Interviewer: The target is a PDZ domain of human membrane-associated guanylate kinase, WW and PDZ domain-containing protein 2: STTLKKSNMGFGFTIIGGDEPDEFLQVKSVIPDGPAAQDGKMETGDVIVYINEVCVLGHTHADVVKLFQSVPIGQSVNLVLCRGY

The starting antibody Fv is: VH: QVQLQESGAELMKPGASVKLSCKTSGYTFTSANMEWLKQRPGHGLEWVGEIITRSGITKYNEKFKGRATFTADTSSNMAYMQLSSLTTEDSAIYYCARDGTKEPLGMDYWGQGTSVTVSS VL: DIVMTQSPSSLSVSAGEKVTLSCKSSQSLYSFLVEKNLLAWYQQKPGQAPKLLIYGASTRYSGVPDRFTGSGSGTDFTLTISSVQAEDLAVYYCQNPLYPPETFGAGTKLELK

Predicted complex (target, then binder):
């Protein structure tokens, strides 16, 4: 679990996946010097499971992008991540 | 091939309710969200809202909140929009459209449109 | 609400000419999450539903001819048709596909002489 505060450059990570029903959304990269990097908990390949108590497994790429985009700058989100083998 | 087939034209009186349908084929219904749009001459395209077909979660444009209701039936691959308390301002062509299944995104397949006419 | 402003409202050109259509949003459409500007362009021919041309500001949708090019970033976007064909007669719309309510520009009508 981690809490990230949105900056004017976003949360400091990018995502991939969620294009097919069986495909999870995963962290693609962690941007140097951004909120996620400064927090230090997020890694490439992490599966995004919860955004603020909403389970996003089974949600589409577009849904998750819209969820993150709607967060105002300066507001925090709680993320639950899963790291597989 | 992906197809969205909308229900036929509707002639309605003010104060009534109408339920429009959108039958989908050619793709996994729950792999994409369904969008509803309104088009009137002089007013362009206007987003009514969307339904996440996998979960049933809905989002509405505030202009239509309380009057528009979206549902989806995954067993029949059908999406529905009900619009209540109709006025002449609701006369328009209404589209269903699939929000794309790939990275970001636009509505890649549209129904043919349903004409709704509301007159006294 | 994000306002999408398109210009010109209409134009008339000869086949083979290059045309450039403008779309401006009242707020940036750039997403740091996907590292893209999330703007879509649609073509609507008379009597038909809109068809997706461009997504992510610059990515051509499958089957769209190479003569259509999307460009721009932030709040300023363009659609360029490098050599207009007779079948390109349509109204062209840009769209904010993310920030609710999702919004469209008023359209640019392209006519051929």
């Amino acid at each position: 679990s981690t809490t990230l505060k949105k900056s004017n450059m976003g949360f400091g990570f990018t995502i991939i996946g969620g294009d097919e029903p069986d495909e999870f959304l995963q962290v693609k990269s962690v941007i140097p010097d951004g909120p996620a990097a400064q927090d230090g908990k997020m890694e490439t390949g992490d599966v995004i499971v919860y955004i603020n108590e909403v389970c996003v497994l089974g949600h589409t790429h577009a849904d998750v992008v819209k969820l993150f985009q709607s967060v105002p700058i300066g507001q925090s989100v709680n993320l639950v991540l899963c790291r597989g083998y | 091939q992906v197809q969205l087939q909308e229900s036929g034209a509707e002639l309605m009186k003010p104060g009534a309710s109408v339920k429009l349908s959108c039958k989908t084929s050619g793709y996994t219904f729950t792999s994409a969200n369904m969008e509803w749009l309104k088009q009137r001459p002089g007013h362009g395209l206007e987003w009514v809202g969307e339904i996440i077909t996998r979960s049933g979660i809905t989002k509405y444009n505030e202009k239509f909140k309380g009057r528009a209701t979206f549902t989806a039936d995954t067993s029949s691959n059908m999406a529905y929009m009900q619009l209540s308390s109709l006025t002449t301002e609701d006369s328009a062509i209404y589209y269903c459209a699939r929000d794309g299944t790939k990275e970001p995104l636009g509505m890649d397949y549209w129904g043919q449109g349903t004409s709704v006419t509301v007159s006294s | 609400d994000i306002v999408m402003t398109q210009s010109p409202s209409s134009l008339s050109v000869s086949a083979g000419e290059k045309v450039t259509l403008s779309c401006k949003s009242s707020q940036s459409l750039y997403s740091f999450l996907v590292e893209k500007n999330l703007l879509a362009w649609y073509q609507q021919k008379p009597g038909q539903a809109p068809k997706l041309l461009i997504y992510g500001a610059s990515t051509r949708y499958s089957g769209v001819p190479d003569r259509f090019t999307g460009s721009g970033s932030g709040t300023d976007f363009t659609l360029t048709i490098s050599s207009v064909q007779a079948e390109d007669l349509a109204v062209y719309y840009c769209q904010n596909p993310l920030y609710p309510p999702e919004t469209f520009g008023a359209g640019t009508k392209l006519e051929l002489k």

Where do they meet?

Designer: Along the target's helix from H61 to S70, the strand holding F13 to I15, and nearby loops. Numbering runs sequentially along each chain, with antibody residues marked VH or VL and target residues unmarked. All structures and binding changes here are computed, not measured.

Interviewer: Could VH E103P with VL P97Q weaken the interaction?

Designer: Yes, it likely does. VH E103 lies against H61 and hydrogen-bonds through its backbone to D19, while VL P97 only grazes K66. The variant has no reliable pose. Proline lacks an amide hydrogen and may disrupt that backbone bond, but either replacement could be responsible.

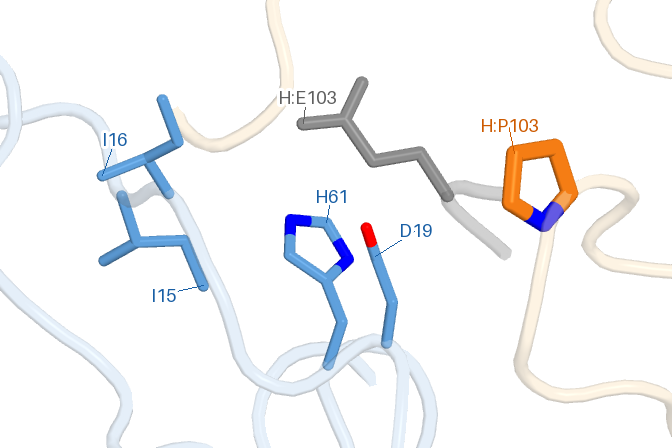
VH E103P near I15, I16, D19 and H61, with the old side chain gray, the new one orange and target residues blue. Here and below, any dashes link polar atoms that lie close in one sampled model; the description keeps to bonds found in a majority of the models.

Interviewer: How would you classify binding with VH N33I and VH E50Y?

Designer: Predicted to increase, making this the best design so far. VH N33 hardly reaches T60 and D63, whereas isoleucine packs against A62 and K66. VH Y50 trades a salt bridge to K66 for packing. Lysine's long hydrocarbon stem may suit these less polar neighbours. Contacts also form with V54, H59 and L67, while others with N8, D19 and P21 go.

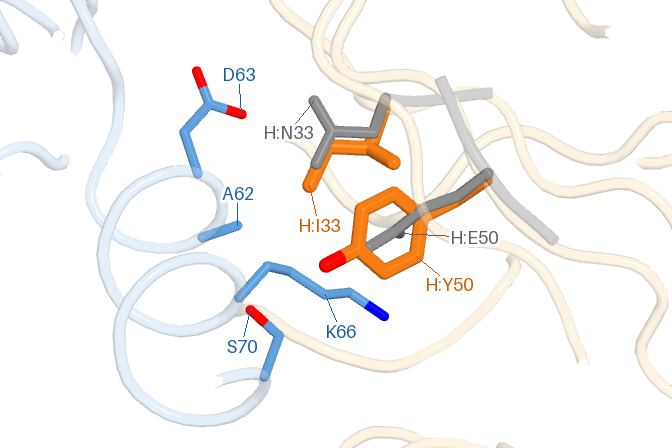
VH N33I and VH E50Y near A62, D63, K66 and S70, with the old binder laid onto the new pose.

Interviewer: Summarise the consequence of VH I33N, VL F32S and VL E35L.

Designer: Greatly reduced predicted binding, with no dependable pose. The design removes the isoleucine against A62 and K66, the ring against M9 and I31, and a glutamate that touches T14 and pairs with K28. I can't apportion the loss among them.

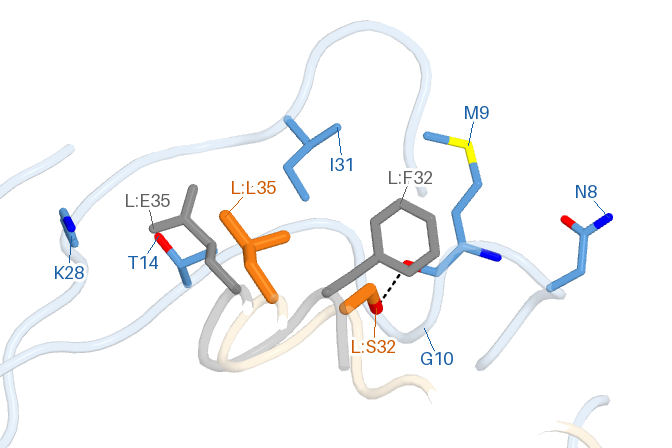
VL F32S and VL E35L near N8, M9, G10, T14, K28 and I31.

Interviewer: I'm tempted to drop VH Y50F with VL L98T. Would I miss a better binder?

Designer: Yes, keep both; predicted binding improves, giving the best design so far. Phenylalanine still rests on K66, and threonine on Q69. VL Y99 gains a hydrogen bond to Q69, while VH K59 leaves S70. A smaller, polar neighbour may suit the glutamine, though neither replacement is tested alone.

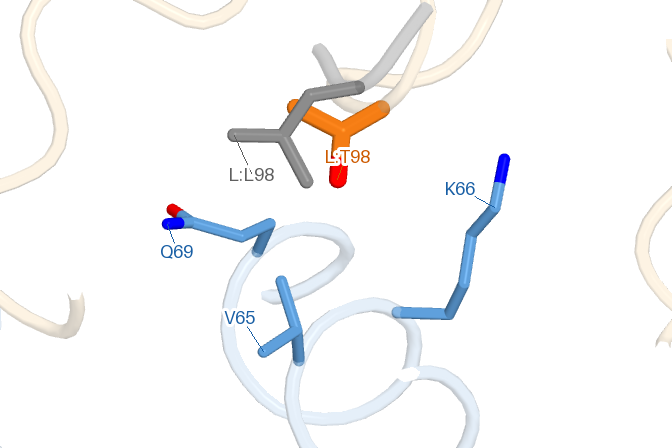
VL L98T beside V65, K66 and Q69.

Interviewer: Could VH F50Y, VL F32Y and VL P100M weaken binding?

Designer: Unlikely; it should stay similar, so none is adopted. The tyrosines keep the phenylalanines' contacts, VH Y50 with K66 and VL Y32 with M9 and I31. Methionine meets S70 just as proline does.

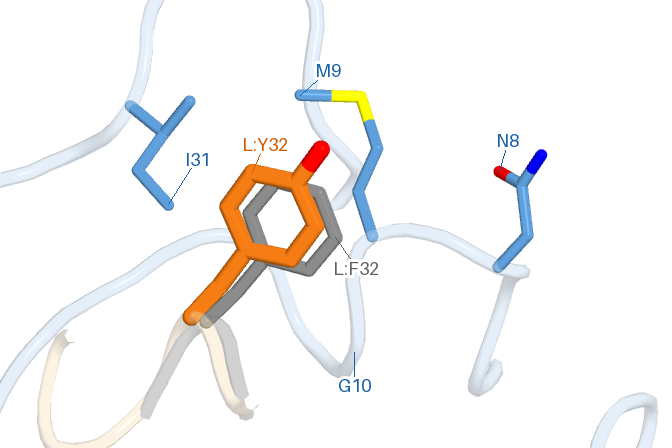
VL F32Y near N8, M9, G10 and I31.

Interviewer: Then classify just VH F50Y and VL F32Y.

Designer: Unchanged in the prediction, and the best design so far stands. Both rings keep their partners, so the added hydroxyls seem tolerated without contributing much. The comparison also suggests VL P100M makes little difference.

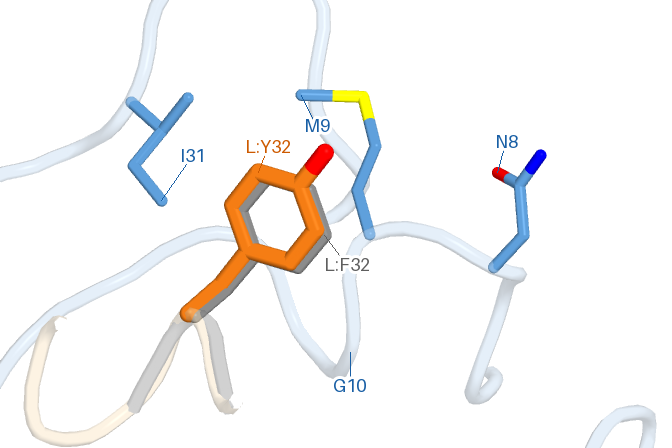
VL F32Y with N8, M9, G10 and I31 around it.

Interviewer: What is the consequence of VH K102H with VL Y99N?

Designer: Essentially unaltered predicted binding, so neither is kept. VH position 102 has no lasting target contact with either side chain. VL Y99 packs against Q69 and hydrogen-bonds to it, whereas the shorter asparagine scarcely reaches it. That contact appears dispensable here.

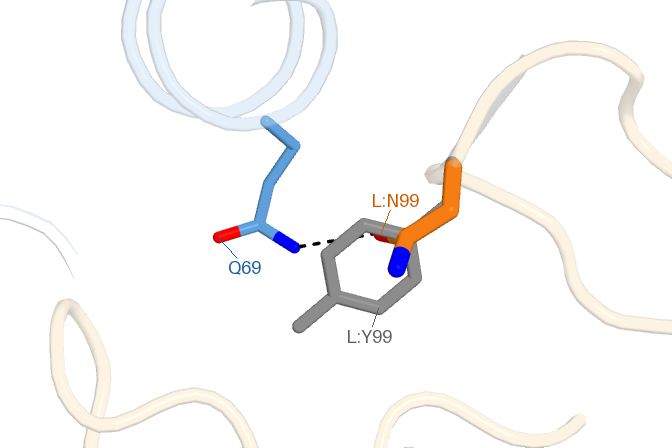
VL Y99N beside Q69.

Interviewer: Would dropping VH D99Y with VL S31D mean missing a better binder?

Designer: No, it should bind about the same. VH D99 gives up its salt bridge to K66, but tyrosine packs against A62 and K66, perhaps compensating. VL D31 retains serine's hydrogen bond to Q69, although VL Y99 loses its own.

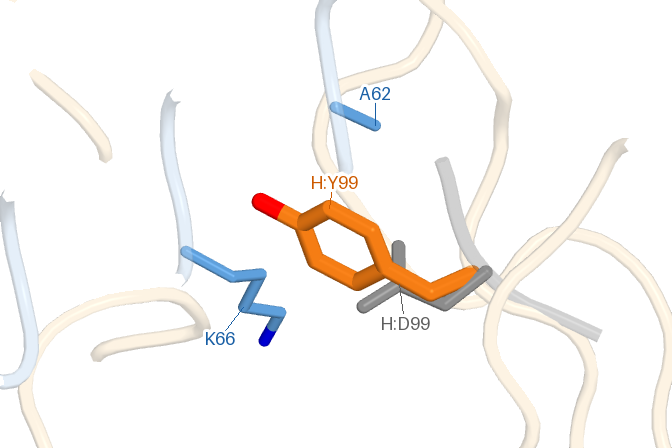
VH D99Y beside A62 and K66.

Interviewer: Could VL F32W, VL L33Y and VL L38M weaken the interaction?

Designer: Yes, likely by a lot. VL L33 nestles among F13, I15, V65 and F68 and makes a backbone hydrogen bond with I15, much as a PDZ-bound peptide does. Tyrosine loses that bond and instead meets F11, F68 and Q69. Tryptophan keeps M9 and I31, and methionine loses only a marginal touch on Q69. I suspect tyrosine is too bulky for the pocket, though it isn't tested alone.

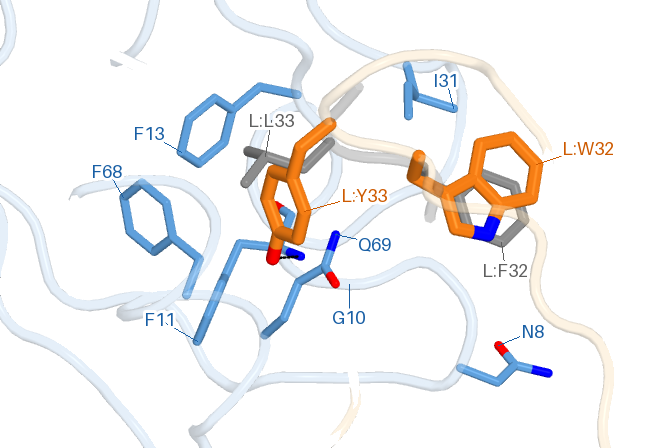
VL L33Y and VL F32W near N8, G10, F11, F13, I31, F68 and Q69.

Interviewer: Classify VH F50Y, VL F32Y and VL P97L together.

Designer: Predicted binding increases, and all three enter the best design so far. The tyrosines alone change little, which points to VL P97L, at least in their company. Its backbone hydrogen bond moves from K66 to Q69. VL T98 now bonds to Q69 through its backbone too, and VL P100 packs there, while VL S31 and VL Y99 lose their bonds to it. VH Y50 adds a bond to the K66 backbone, and VH K59 regains S70. Removing proline's constraint may let the loop settle against the helix.

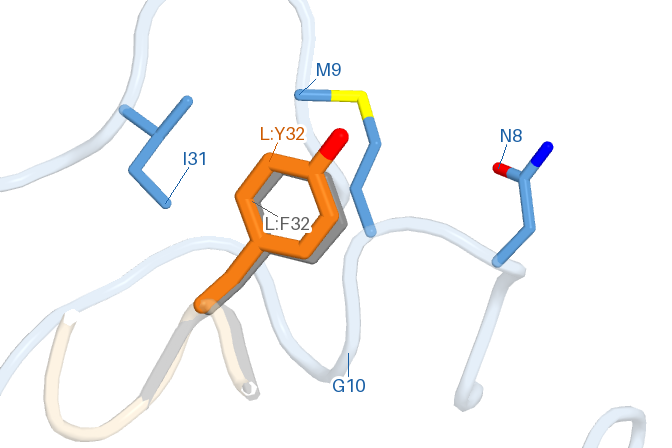
VL F32Y alongside N8, M9, G10 and I31.

Interviewer: Summarise VL Y32I with VL P100L.

Designer: Sharply reduced predicted binding. Isoleucine still touches M9 and I31, and leucine keeps Q69 while adding S70, so the contacts don't explain it. Losing a flat ring or the proline's rigidity could matter.

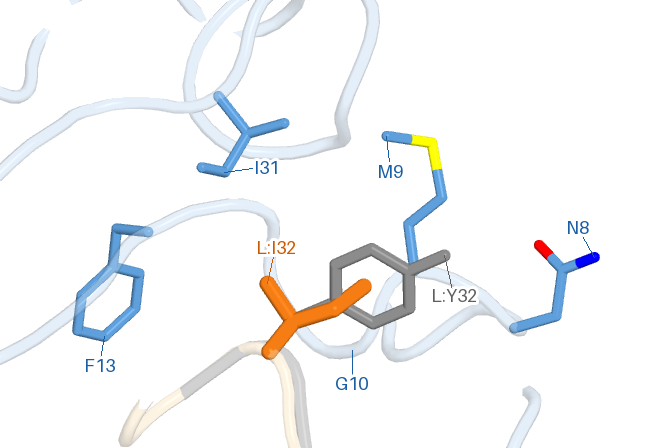
VL Y32I near N8, M9, G10, F13 and I31.

Interviewer: Would I miss a better binder by dropping VH S55H with VL L97A?

Designer: No, drop it; predicted binding declines. Histidine keeps serine's hydrogen bond to H59 and adds packing, and alanine preserves the backbone bond to Q69. No loss of contact accounts for this, though leucine's bulk might support its loop.

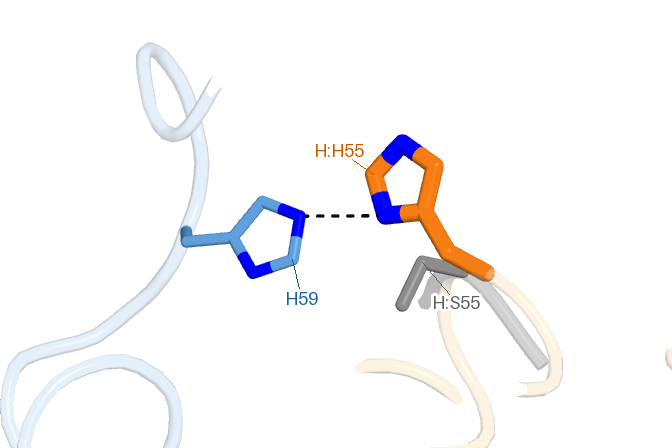
VH S55H beside H59.

Interviewer: Could VH I52H with VL L33W weaken binding?

Designer: Yes, the prediction is much weaker, and no trustworthy pose emerges. VH I52 ordinarily packs against D63 and L67, and histidine is more polar. Tryptophan may overfill the pocket that VL L33 occupies between F13, I15, V65 and F68. That fits the tyrosine design, though both carry other replacements.

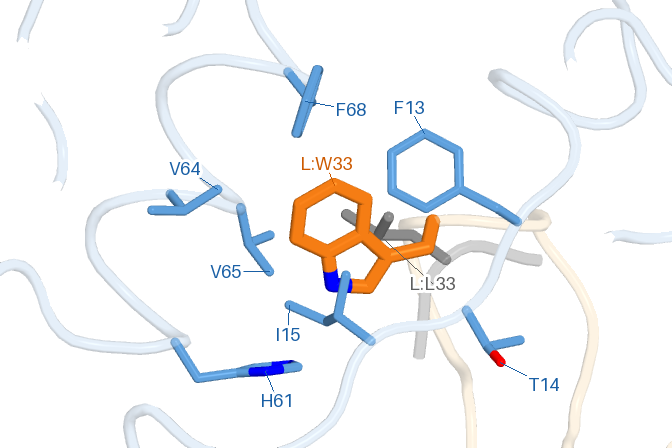
VL L33W near F13, T14, I15, H61, V64, V65 and F68.

Interviewer: How do you classify VH S55N with VH L105Q?

Designer: A large predicted decrease, with the antibody docking differently. VH S55 bonds to H59, while asparagine only skims Q26 and G45. VH L105 covers A62 and K66, while glutamine ends up against I31. A polar amide may be a poor substitute on that nonpolar patch, but the new contacts reflect the whole antibody moving.

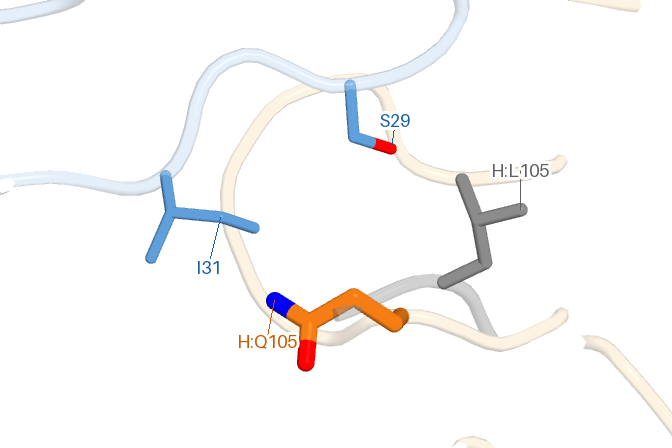
VH L105Q with S29 and I31, the old binder laid onto the new pose.

Interviewer: And the consequence of VH I33K with VL Y32T?

Designer: Much reduced predicted binding. Lysine forms a salt bridge with D63 but loses A62 and brings a positive charge beside K66. Threonine bonds to the M9 backbone but gives up the ring's packing on M9 and I31. VH L105 also leaves K66, and VL L97 and VL P100 lose their hold on Q69. The new polar bonds apparently don't repay those losses.

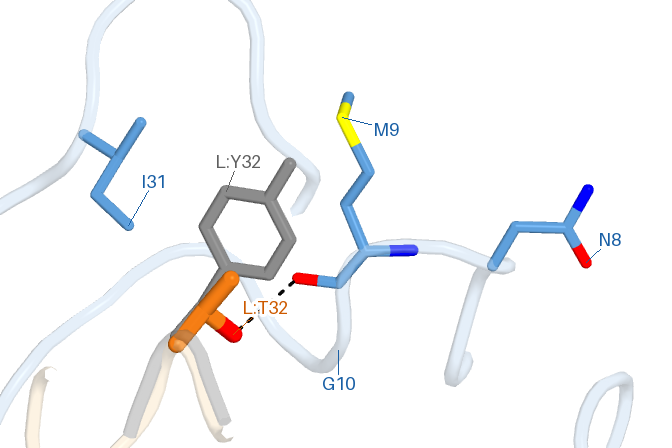
VL Y32T near N8, M9, G10 and I31.

Interviewer: If I drop VH R54V with VL E102M, do I miss a better binder?

Designer: No; predicted binding falls steeply, and the pose changes. VH R54 lies against G58 and H59 and bonds to the G58 backbone, while VL E102 pairs with K66. Neither nonpolar side chain can reproduce those polar interactions. Valine merely brushes T44, G45 and Y85, and methionine I16 and K28.

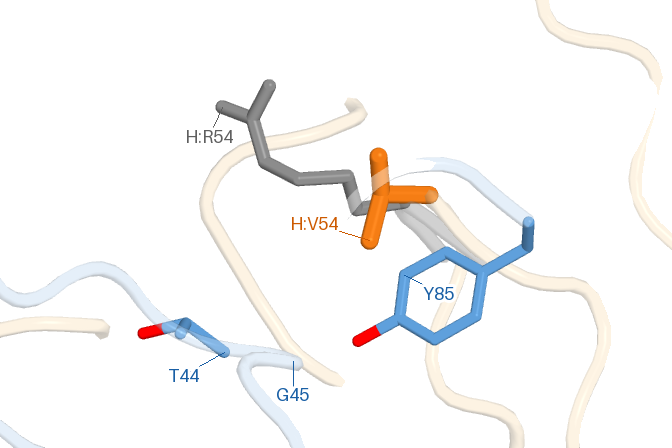
VH R54V with T44, G45 and Y85, the old binder laid onto the new pose.

Interviewer: Which design is best overall?

Designer: The one carrying VH N33I, VH E50Y, VL F32Y, VL P97L and VL L98T. It is predicted to bind far better than the start, with a confidently modelled interface. Its sequence is: VH: QVQLQESGAELMKPGASVKLSCKTSGYTFTSAIMEWLKQRPGHGLEWVGYIITRSGITKYNEKFKGRATFTADTSSNMAYMQLSSLTTEDSAIYYCARDGTKEPLGMDYWGQGTSVTVSS VL: DIVMTQSPSSLSVSAGEKVTLSCKSSQSLYSYLVEKNLLAWYQQKPGQAPKLLIYGASTRYSGVPDRFTGSGSGTDFTLTISSVQAEDLAVYYCQNLTYPPETFGAGTKLELK

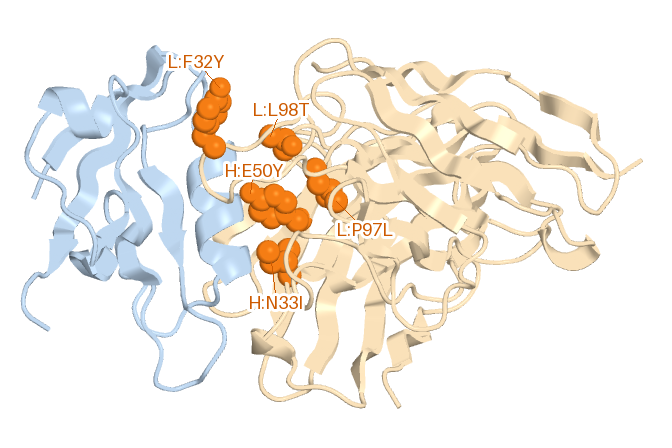
The final complex, with the target pale blue, the binder pale orange and side chains that differ from the start as orange spheres.

Interviewer: What does this target want from a binder?

Designer: The predictions favor leucine at VL 33 in the hydrophobic pocket, an aromatic ring at VL 32 against M9 and I31, and a loop whose backbone meets Q69 through VL L97 and VL T98. Around K66, they favor packing from VH I33, VH L105 and a ring at VH 50, alongside salt bridges from VH E35, VL E102 and the apparently replaceable VH D99. Flanking contacts come from VH I52 on L67, VH R54 on G58, VH E103 on H61 and VL E35 on K28.

Since replacements come in groups, individual preferences remain inferences. Still, the predictions argue against large rings at VL 33, losing the ring at VL 32, polar residues at VH 33, 52 or 105, and stripping the charged flanking contacts.